# Side-chain swaps in a minibinder against a 5-formyltetrahydrofolate cyclo-ligase

The target is 5-formyltetrahydrofolate cyclo-ligase from *Holdemania*, an enzyme of folate metabolism. The site combines its lysine-rich N-terminal helix with a neighboring patch formed largely by loops.

Target sequence: MDKKALRKLAQMKRHELPPLLKAQFDENIRSQLIKVQEPYQKIGMYISINDEADTRRILQHLLDQGKQIAVPKCVVREGRNTLDFYWIEGLEDCIPSRFELLEPVAQPSRKAALSELELMIVPVVGFDWRKNRIGYGKGYYDSVLDTFPGLKVGLAYTMQRVADFEPEAFDVPLDMIITEQGSL

Starting minibinder, 90 residues: RRPEDMTNRELNAEVVQLEQQVREAKAAKDTGAAERLITRLVRIFIVLTQNAEAAGSSFAAIRRIFQDENRIIVPFLEELDDVKEAAARQ

Folding the sequences together gives this model.
């Protein structure tokens, strides 16, 4: 099956999730992520937008617990999409960007090296039964995950599952996917 | 009528009807109707999956629901993308 069509189906399914059910799913996912992240101190985490699995409440909670959280900023380097990560002390350190994202102010003194991050929480649009991830199709995370040595954890609702697909050469499977029905 | 208020028997019966209606809308090149029908199918499959999960259905049974959804919906989404790409090249 075509990966582009599978992405579109998964996006449509997530968009149709009723708000009350989404709130329940986000709470279930948050409870599990609190346990999964416990042994880690330096965490990369996306800032959720729109219908994505919510990270904003847990991001602030972990900062309050003394965890170090780095968040992504979309950049283009040598014609290729990638991400730089920056340490934040709260969401107030972030500003809206062109992609409707909330991104950190790119202060060089706050830049996190990927090798420092122990855990990366990534956005998922779709996933198959082998934990292959479908993202938004822009390659930002694919460029980072290929060389990331730490634990790769996706957040997704079970409805975002799609038929197994053949990963592309640069696709990296996740180590774990946390869903409202449990971790995979 | 909302899929959340329907039985699985009613939902499965509607899937059969909607699958045929999507084929008809596709043949008529009525993309607006096809998109509305596909949106309805998506909502139904969300509920069918949730019901199966709540009932503790086997892994194989739940996977079959996803396979049926993908079999019915994915080909139409591929065709829509082809039409949009062809128009963009003009």
């Amino acid at each position: 099956m075509d990966k582009k069509a599978l992405r579109k189906l998964a996006q449509m399914k997530r968009h149709e999730l009723p708000p009350l059910l989404k709130a329940q799913f986000d709470e279930n996912i948050r409870s599990q992520l609190i346990k999964v992240q416990e042994p880690y101190q330096k965490i990369g985490m996306y800032i959720s937008i729109n219908d994505e699995a919510d990270t904003r409440r847990i991001l602030q909670h972990l900062l309050d617990q003394g965890k170090q959280i780095a968040v992504p900023k979309c950049v283009v380097r040598e014609g290729r999409n990638t991400l730089d990560f920056y340490w934040i002390e709260g969401l107030e350190d972030c500003i809206p960007s062109r992609f409707e994202l909330l991104e950190p102010v790119a202060q060089p003194s706050r830049k996190a090296a990927l090798s420092e991050l122990e855990l990366m929480i990534v956005p998922v649009v779709g996933f198959d039964w082998r934990k292959n991830r479908i993202g938004y199709g822009k390659g930002y995370y694919d460029s980072v995950l290929d060389t990331f040595p730490g634990l790769k954890v996706g957040l997704a609702y079970t409805m975002q599952r799609v038929a197994d697909f053949e990963p592309e050469a640069f696709d990296v499977p996740l180590d774990m996917i946390i869903t409202e029905q449990g971790s995979l | 009528r909302r899929p959340e208020d329907m039985t699985n028997r009613e939902l499965n019966a509607e899937v059969v009807q909607l699958e045929q209606q999507v084929r008809e809308a596709k043949a008529a090149k009525d993309t607006g109707a096809a998109e509305r029908l596909i949106t309805r199918l998506v909502r139904i499959f969300i509920v069918l999956t949730q019901n199966a999960e709540a009932a503790g259905s086997s892994f194989a049974a739940i996977r079959r629901i996803f396979q049926d959804e993908n079999r019915i919906i994915v080909p139409f989404l591929e065709e829509l993308d082809d039409v949009k790409e062809a128009a963009a090249r003009q």

Helices 2 and 3 of the binder lie against the target's Met1 to Glu16 segment and the patch around Trp129 and Thr158 to Asp164. All structures and binding effects described here are computed, and none has been tested experimentally. Each design is built on and compared with the template, the best design so far. Swaps always refer to binder residues.

## 1. p.Glu69Gln

In this binder, p.Glu69Gln is predicted to reduce binding sharply. Glu69, on helix 3, rests against target Lys13 and forms a salt bridge with it, whereas the glutamine variant cannot be placed reliably on the target. Glutamine is similar in size but neutral, which suggests that the charge is what matters. The starting design remains the template.

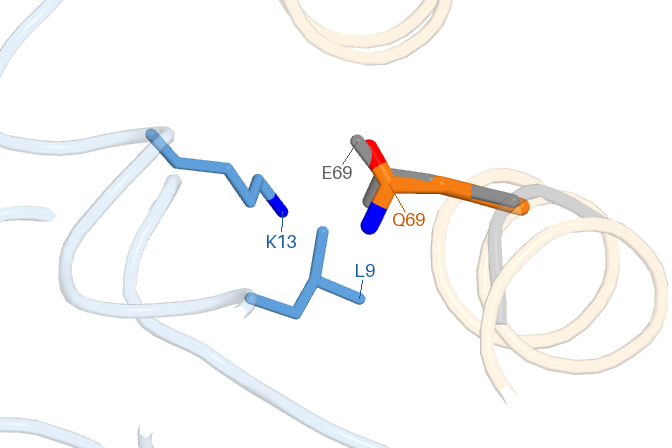
p.Glu69Gln overlaid on the template's pose, with the old side chain gray, the new one orange, and target Leu9 and Lys13 blue. The close-ups each come from a single predicted structure, whose polar contacts are dashed; the text counts only contacts that most of the models share.

## 2. p.Phe59Glu

Checked in silico, p.Phe59Glu looks like an upgrade. Both side chains lie against target Trp129 from helix 3, so the contacts alone do not explain the gain. A bulky ring may fit less comfortably here than a smaller, more flexible side chain. This design becomes the template.

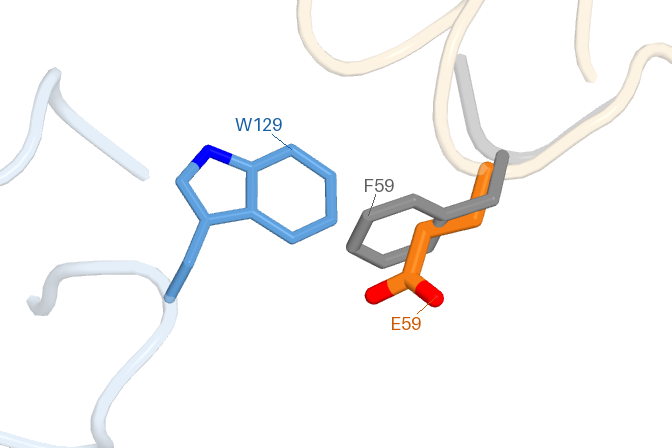
p.Phe59Glu beside target Trp129.

## 3. p.Phe66Leu

The p.Phe66Leu swap is likely a large improvement. On helix 3, Phe66 contacts target Trp129 and Arg161; leucine keeps both and also reaches Val162 and Ala163, while binder Ile62 comes against Trp129. The smaller, branched side chain appears to seat the helix better on these loops, even though binder Glu53 and Asn70 lose their respective hydrogen bonds to target Thr158 and the Ala163 backbone. The swap is carried forward.

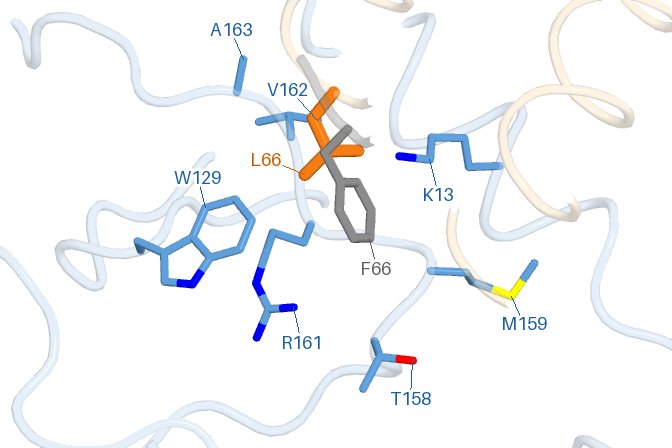
p.Phe66Leu among target residues including Trp129, Arg161, Val162 and Ala163.

## 4. p.Arg63Gln

The p.Arg63Gln variant is predicted to keep its affinity. Arg63, on helix 3, leans on target Trp129 and forms a salt bridge with Asp164. Glutamine stays against Trp129 and hydrogen-bonds to the side chain and backbone of Asp164, plausibly a fair exchange. Binder Glu59 now sits near the like charge of Asp164, and binder Asn70 leaves target Ala163. The template is unchanged.

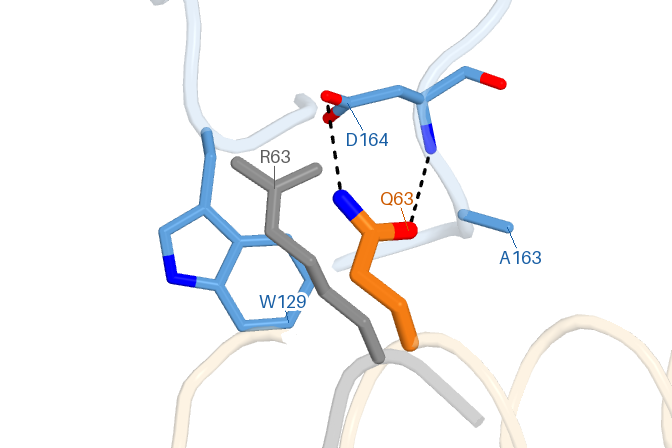
p.Arg63Gln with target Trp129, Ala163 and Asp164.

## 5. p.Arg43Ile

The p.Arg43Ile variant's modeled affinity for the target is maintained. Isoleucine at this helix 2 position still touches target Glu16 but cannot form arginine's salt bridge with it, and binder Asn70 again loses target Ala163. The ion pair seems to contribute little, as is common when water competes for both charges. The swap is not retained.

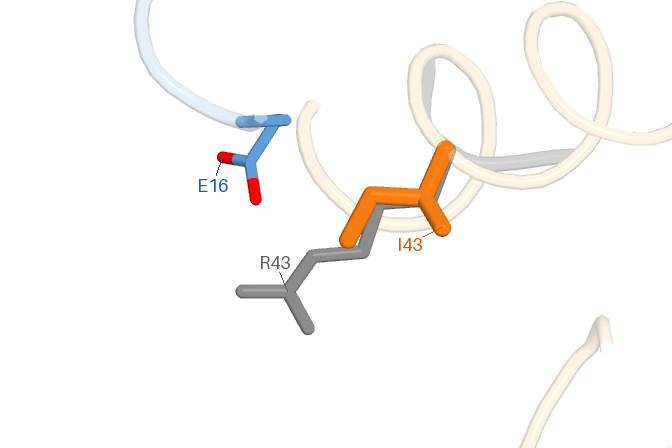
p.Arg43Ile next to target Glu16.

## 6. p.Glu69Trp/p.Asn70Ile/p.Glu85Asp

In this binder, p.Glu69Trp/p.Asn70Ile/p.Glu85Asp is expected to reduce binding greatly. Along the template's helix 3, Glu69 pairs with target Lys13, Asn70 contacts target Met1 and Ala163, and Glu85 pairs with target Lys4. The variant yields no dependable arrangement to compare with these. Design 1 makes the lost charge at position 69 a reasonable suspect, but the swaps cannot be separated here. The template stands.

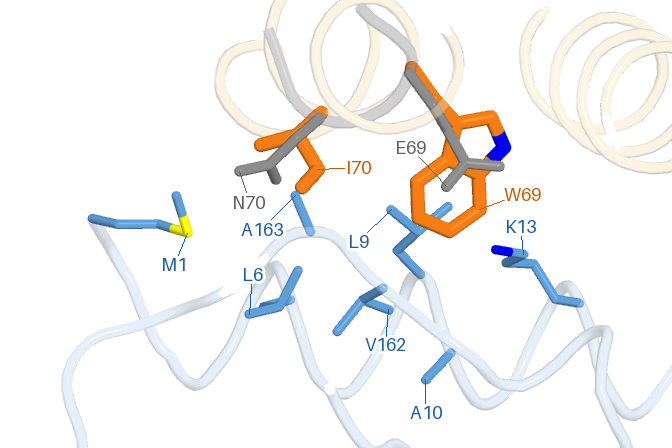
p.Glu69Trp/p.Asn70Ile overlaid on the template's pose, near target residues including Met1, Leu9, Lys13 and Ala163.

## 7. p.Arg63Asp

Evaluated in silico, p.Arg63Asp looks neutral. The salt bridge to target Asp164 gives way to neighboring like charges, although the aspartate also hydrogen-bonds to that residue's backbone. The binder shifts: its Asp63, Ile62 and Leu66 no longer meet target Trp129, and its Asn70 leaves target Ala163. A new salt bridge between binder Glu59 and target Arg161 may offset these losses. The template keeps Arg63.

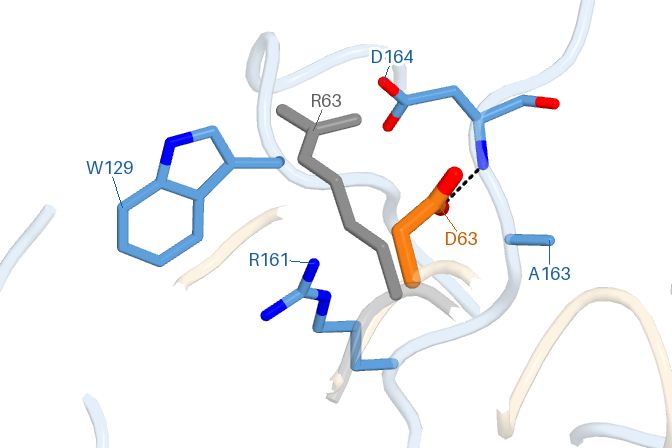
p.Arg63Asp with target Trp129, Arg161, Ala163 and Asp164.

## 8. p.Lys26Leu/p.Asn70Thr/p.Glu78Ala

The combination p.Lys26Leu/p.Asn70Thr/p.Glu78Ala is likely an improvement. Position 26, on helix 1, has no lasting contact with the target before or after. On helix 3, Thr70 keeps target Met1 but gives up Ala163. Ala78 still touches target Asp2, shedding the glutamate's nearby like charge along with its hydrogen bond to the Asp2 backbone and its contact with Ala5. Binder Val74 now reaches Ala5, while binder Glu53 loses a hydrogen bond to target Gln181.

Relief of repulsion at Asp2 is a plausible explanation, though no swap is isolated. All three enter the template.

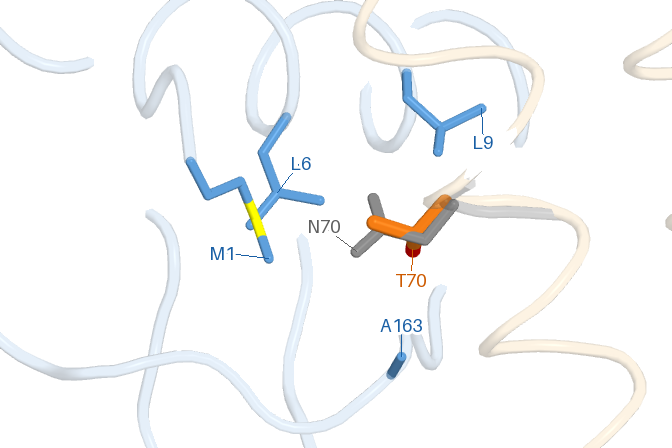
p.Asn70Thr with target Met1, Leu6, Leu9 and Ala163.

## 9. p.Gln67Ser

The p.Gln67Ser variant keeps its computed affinity. Glutamine and serine alike only graze target Ala163 from helix 3, so shortening this polar side chain presumably removes little of use. The template is unchanged.

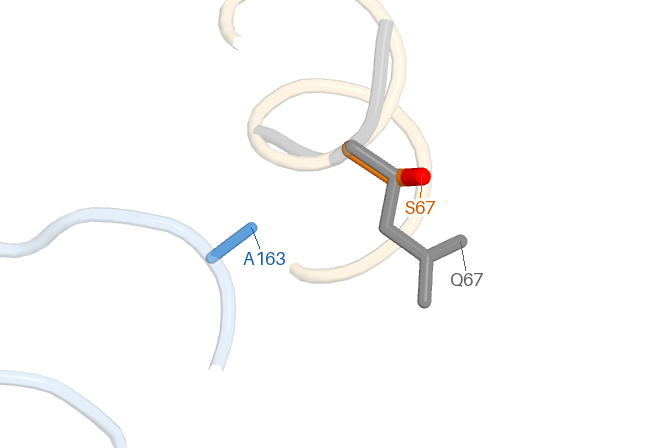
p.Gln67Ser near target Ala163.

## 10. p.Arg63Lys

The p.Arg63Lys variant's affinity for the target is predicted to be maintained. Lysine lies against target Trp129 as arginine does but, despite its positive charge, makes no salt bridge with Asp164. Together with designs 4 and 7, this suggests that the bridge is dispensable. The swap is not carried forward.

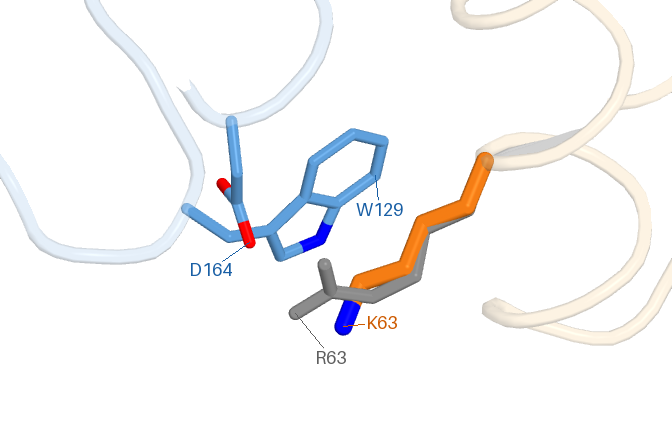
p.Arg63Lys with target Trp129 and Asp164.

## 11. p.Asp81Ser

In this binder, p.Asp81Ser does not appreciably alter predicted binding. Asp81, late in helix 3, forms a salt bridge with target Lys4, which serine merely brushes. Binder Glu85 pairs with the same lysine and may cover the loss. Asp81 stays in the template.

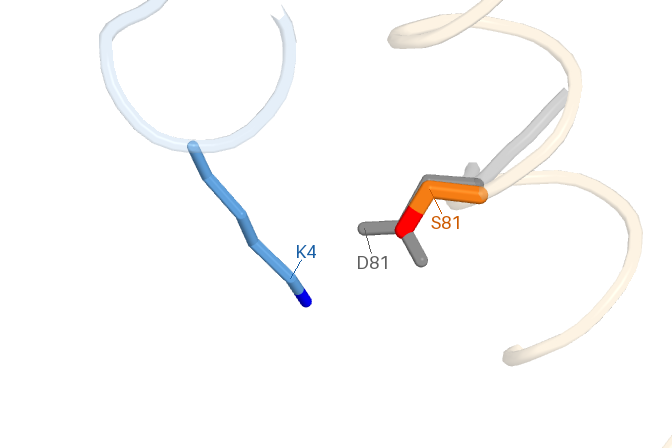
p.Asp81Ser beside target Lys4.

## 12. p.Thr70Val

Examined in silico, p.Thr70Val looks like an even trade. Valine has nearly the shape of threonine, with a methyl replacing the hydroxyl. It retains the contact with target Met1 and adds Ala163, apparently too modest a change to matter. The template keeps Thr70.

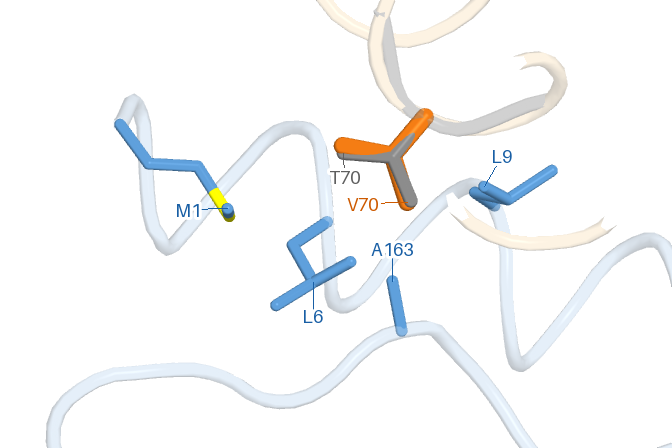
p.Thr70Val among target Met1, Leu6, Leu9 and Ala163.

## 13. p.Val74Tyr

The p.Val74Tyr swap is likely a major setback. Val74, on helix 3, nestles against target Ala5 and Leu6. Tyrosine keeps Ala5 but exchanges Leu6 for Asp2, hydrogen-bonding to its backbone. Farther along the helix, binder Leu77 loses target Ala5, Ala78 loses target Asp2, and Glu85 loses its salt bridge to target Lys4. The large ring seems to pry the helices apart, at a cost the hydrogen bond cannot repay. The template stands.

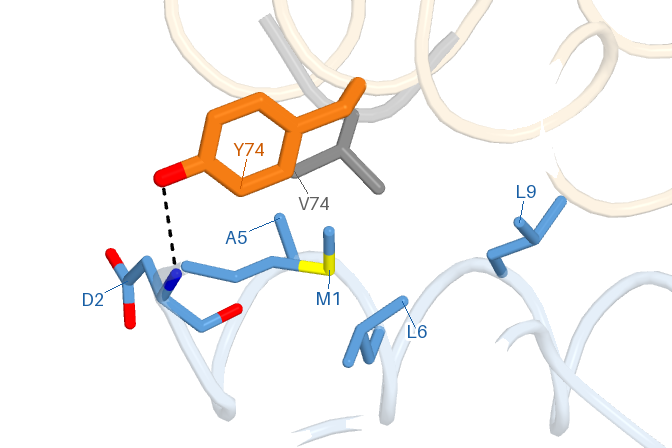
p.Val74Tyr with target Met1, Asp2, Ala5, Leu6 and Leu9.

## 14. p.Glu59Leu

The p.Glu59Leu variant is expected to keep its affinity. In the current template, Glu59 both rests on target Trp129 and hydrogen-bonds to it. Leucine preserves only the packing, and binder Arg63 loses its salt bridge to target Asp164. Since leucine serves about as well, the gain in design 2 probably owes more to removing phenylalanine than to adding charge. Glu59 is retained.

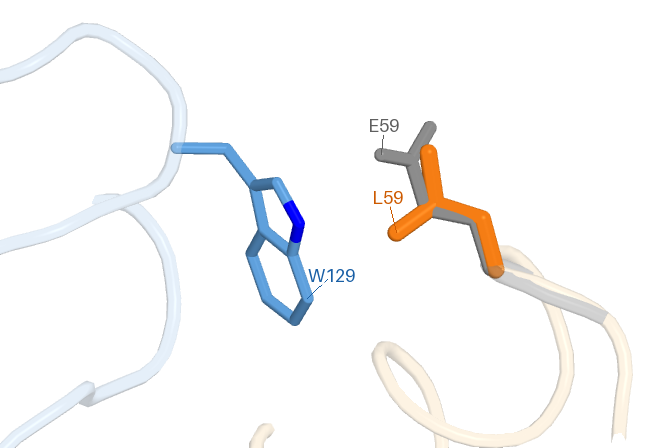
p.Glu59Leu beside target Trp129.

## 15. p.Ile46Phe/p.Arg63Phe/p.Glu85Gln

The p.Ile46Phe/p.Arg63Phe/p.Glu85Gln variant's modeled affinity for the target decreases. On helix 2, Ile46 contacts target Lys13, Glu16 and Met159; phenylalanine keeps only Met159 of these and extends to Pro18. Phe63 touches target Trp129 and Asp164 without a salt bridge, and Gln85 scarcely reaches target Lys4, the glutamate's former partner. Binder Leu66 also loses target Ala163.

New packing of binder Ile38 on target Met12 and a hydrogen bond from binder Glu53 to target Gln181 evidently do not compensate. The tolerance of position 63 elsewhere points toward position 46 or 85, but no swap can be blamed individually. None is kept.

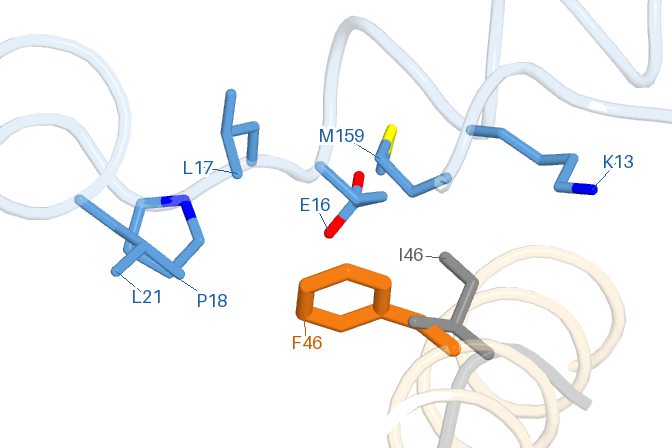
p.Ile46Phe among target residues including Lys13, Glu16, Pro18 and Met159.

## The resulting binder and the target's preferences

The best design overall is design 8, which carries p.Lys26Leu/p.Phe59Glu/p.Phe66Leu/p.Asn70Thr/p.Glu78Ala and is predicted to bind far better than the starting design.

Final sequence: RRPEDMTNRELNAEVVQLEQQVREALAAKDTGAAERLITRLVRIFIVLTQNAEAAGSSEAAIRRILQDETRIIVPFLAELDDVKEAAARQ

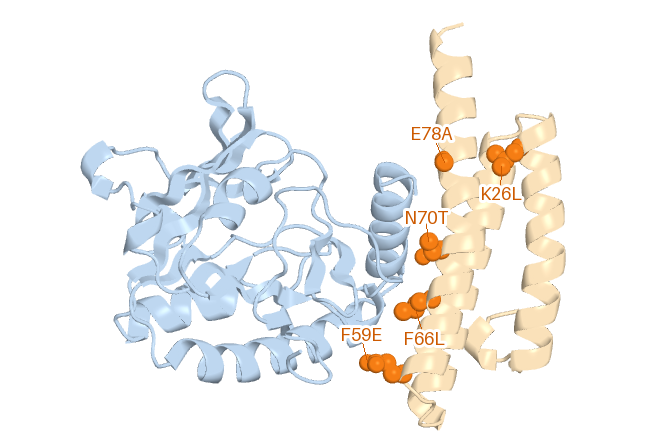
The whole final complex, with the target pale blue, the binder pale orange, and side chains that differ from the start as orange spheres.

The predictions favor an interface carried mainly by binder helix 3, with glutamate at position 69 to pair with target Lys13, leucine at 66 to fit against target Trp129 and Arg161 to Ala163, and a compact valine at 74 against target Ala5 and Leu6. Binder Ile73 and Leu77, with Val42 and Ile46 from helix 2, supply further aliphatic packing along the target's N-terminal helix, although none is varied alone. An acidic residue near target Lys4 and a small neutral one at 78, beside target Asp2, appear useful, but that evidence comes from combined swaps.

The models allow more freedom elsewhere in the binder: glutamate or leucine at 59, threonine or valine at 70, several polar or charged residues at 63, and the alternatives tried at 43, 67 and 81. They disfavor removing the charge at 69 and placing bulky aromatic rings at 59, 66, 74 and possibly 46.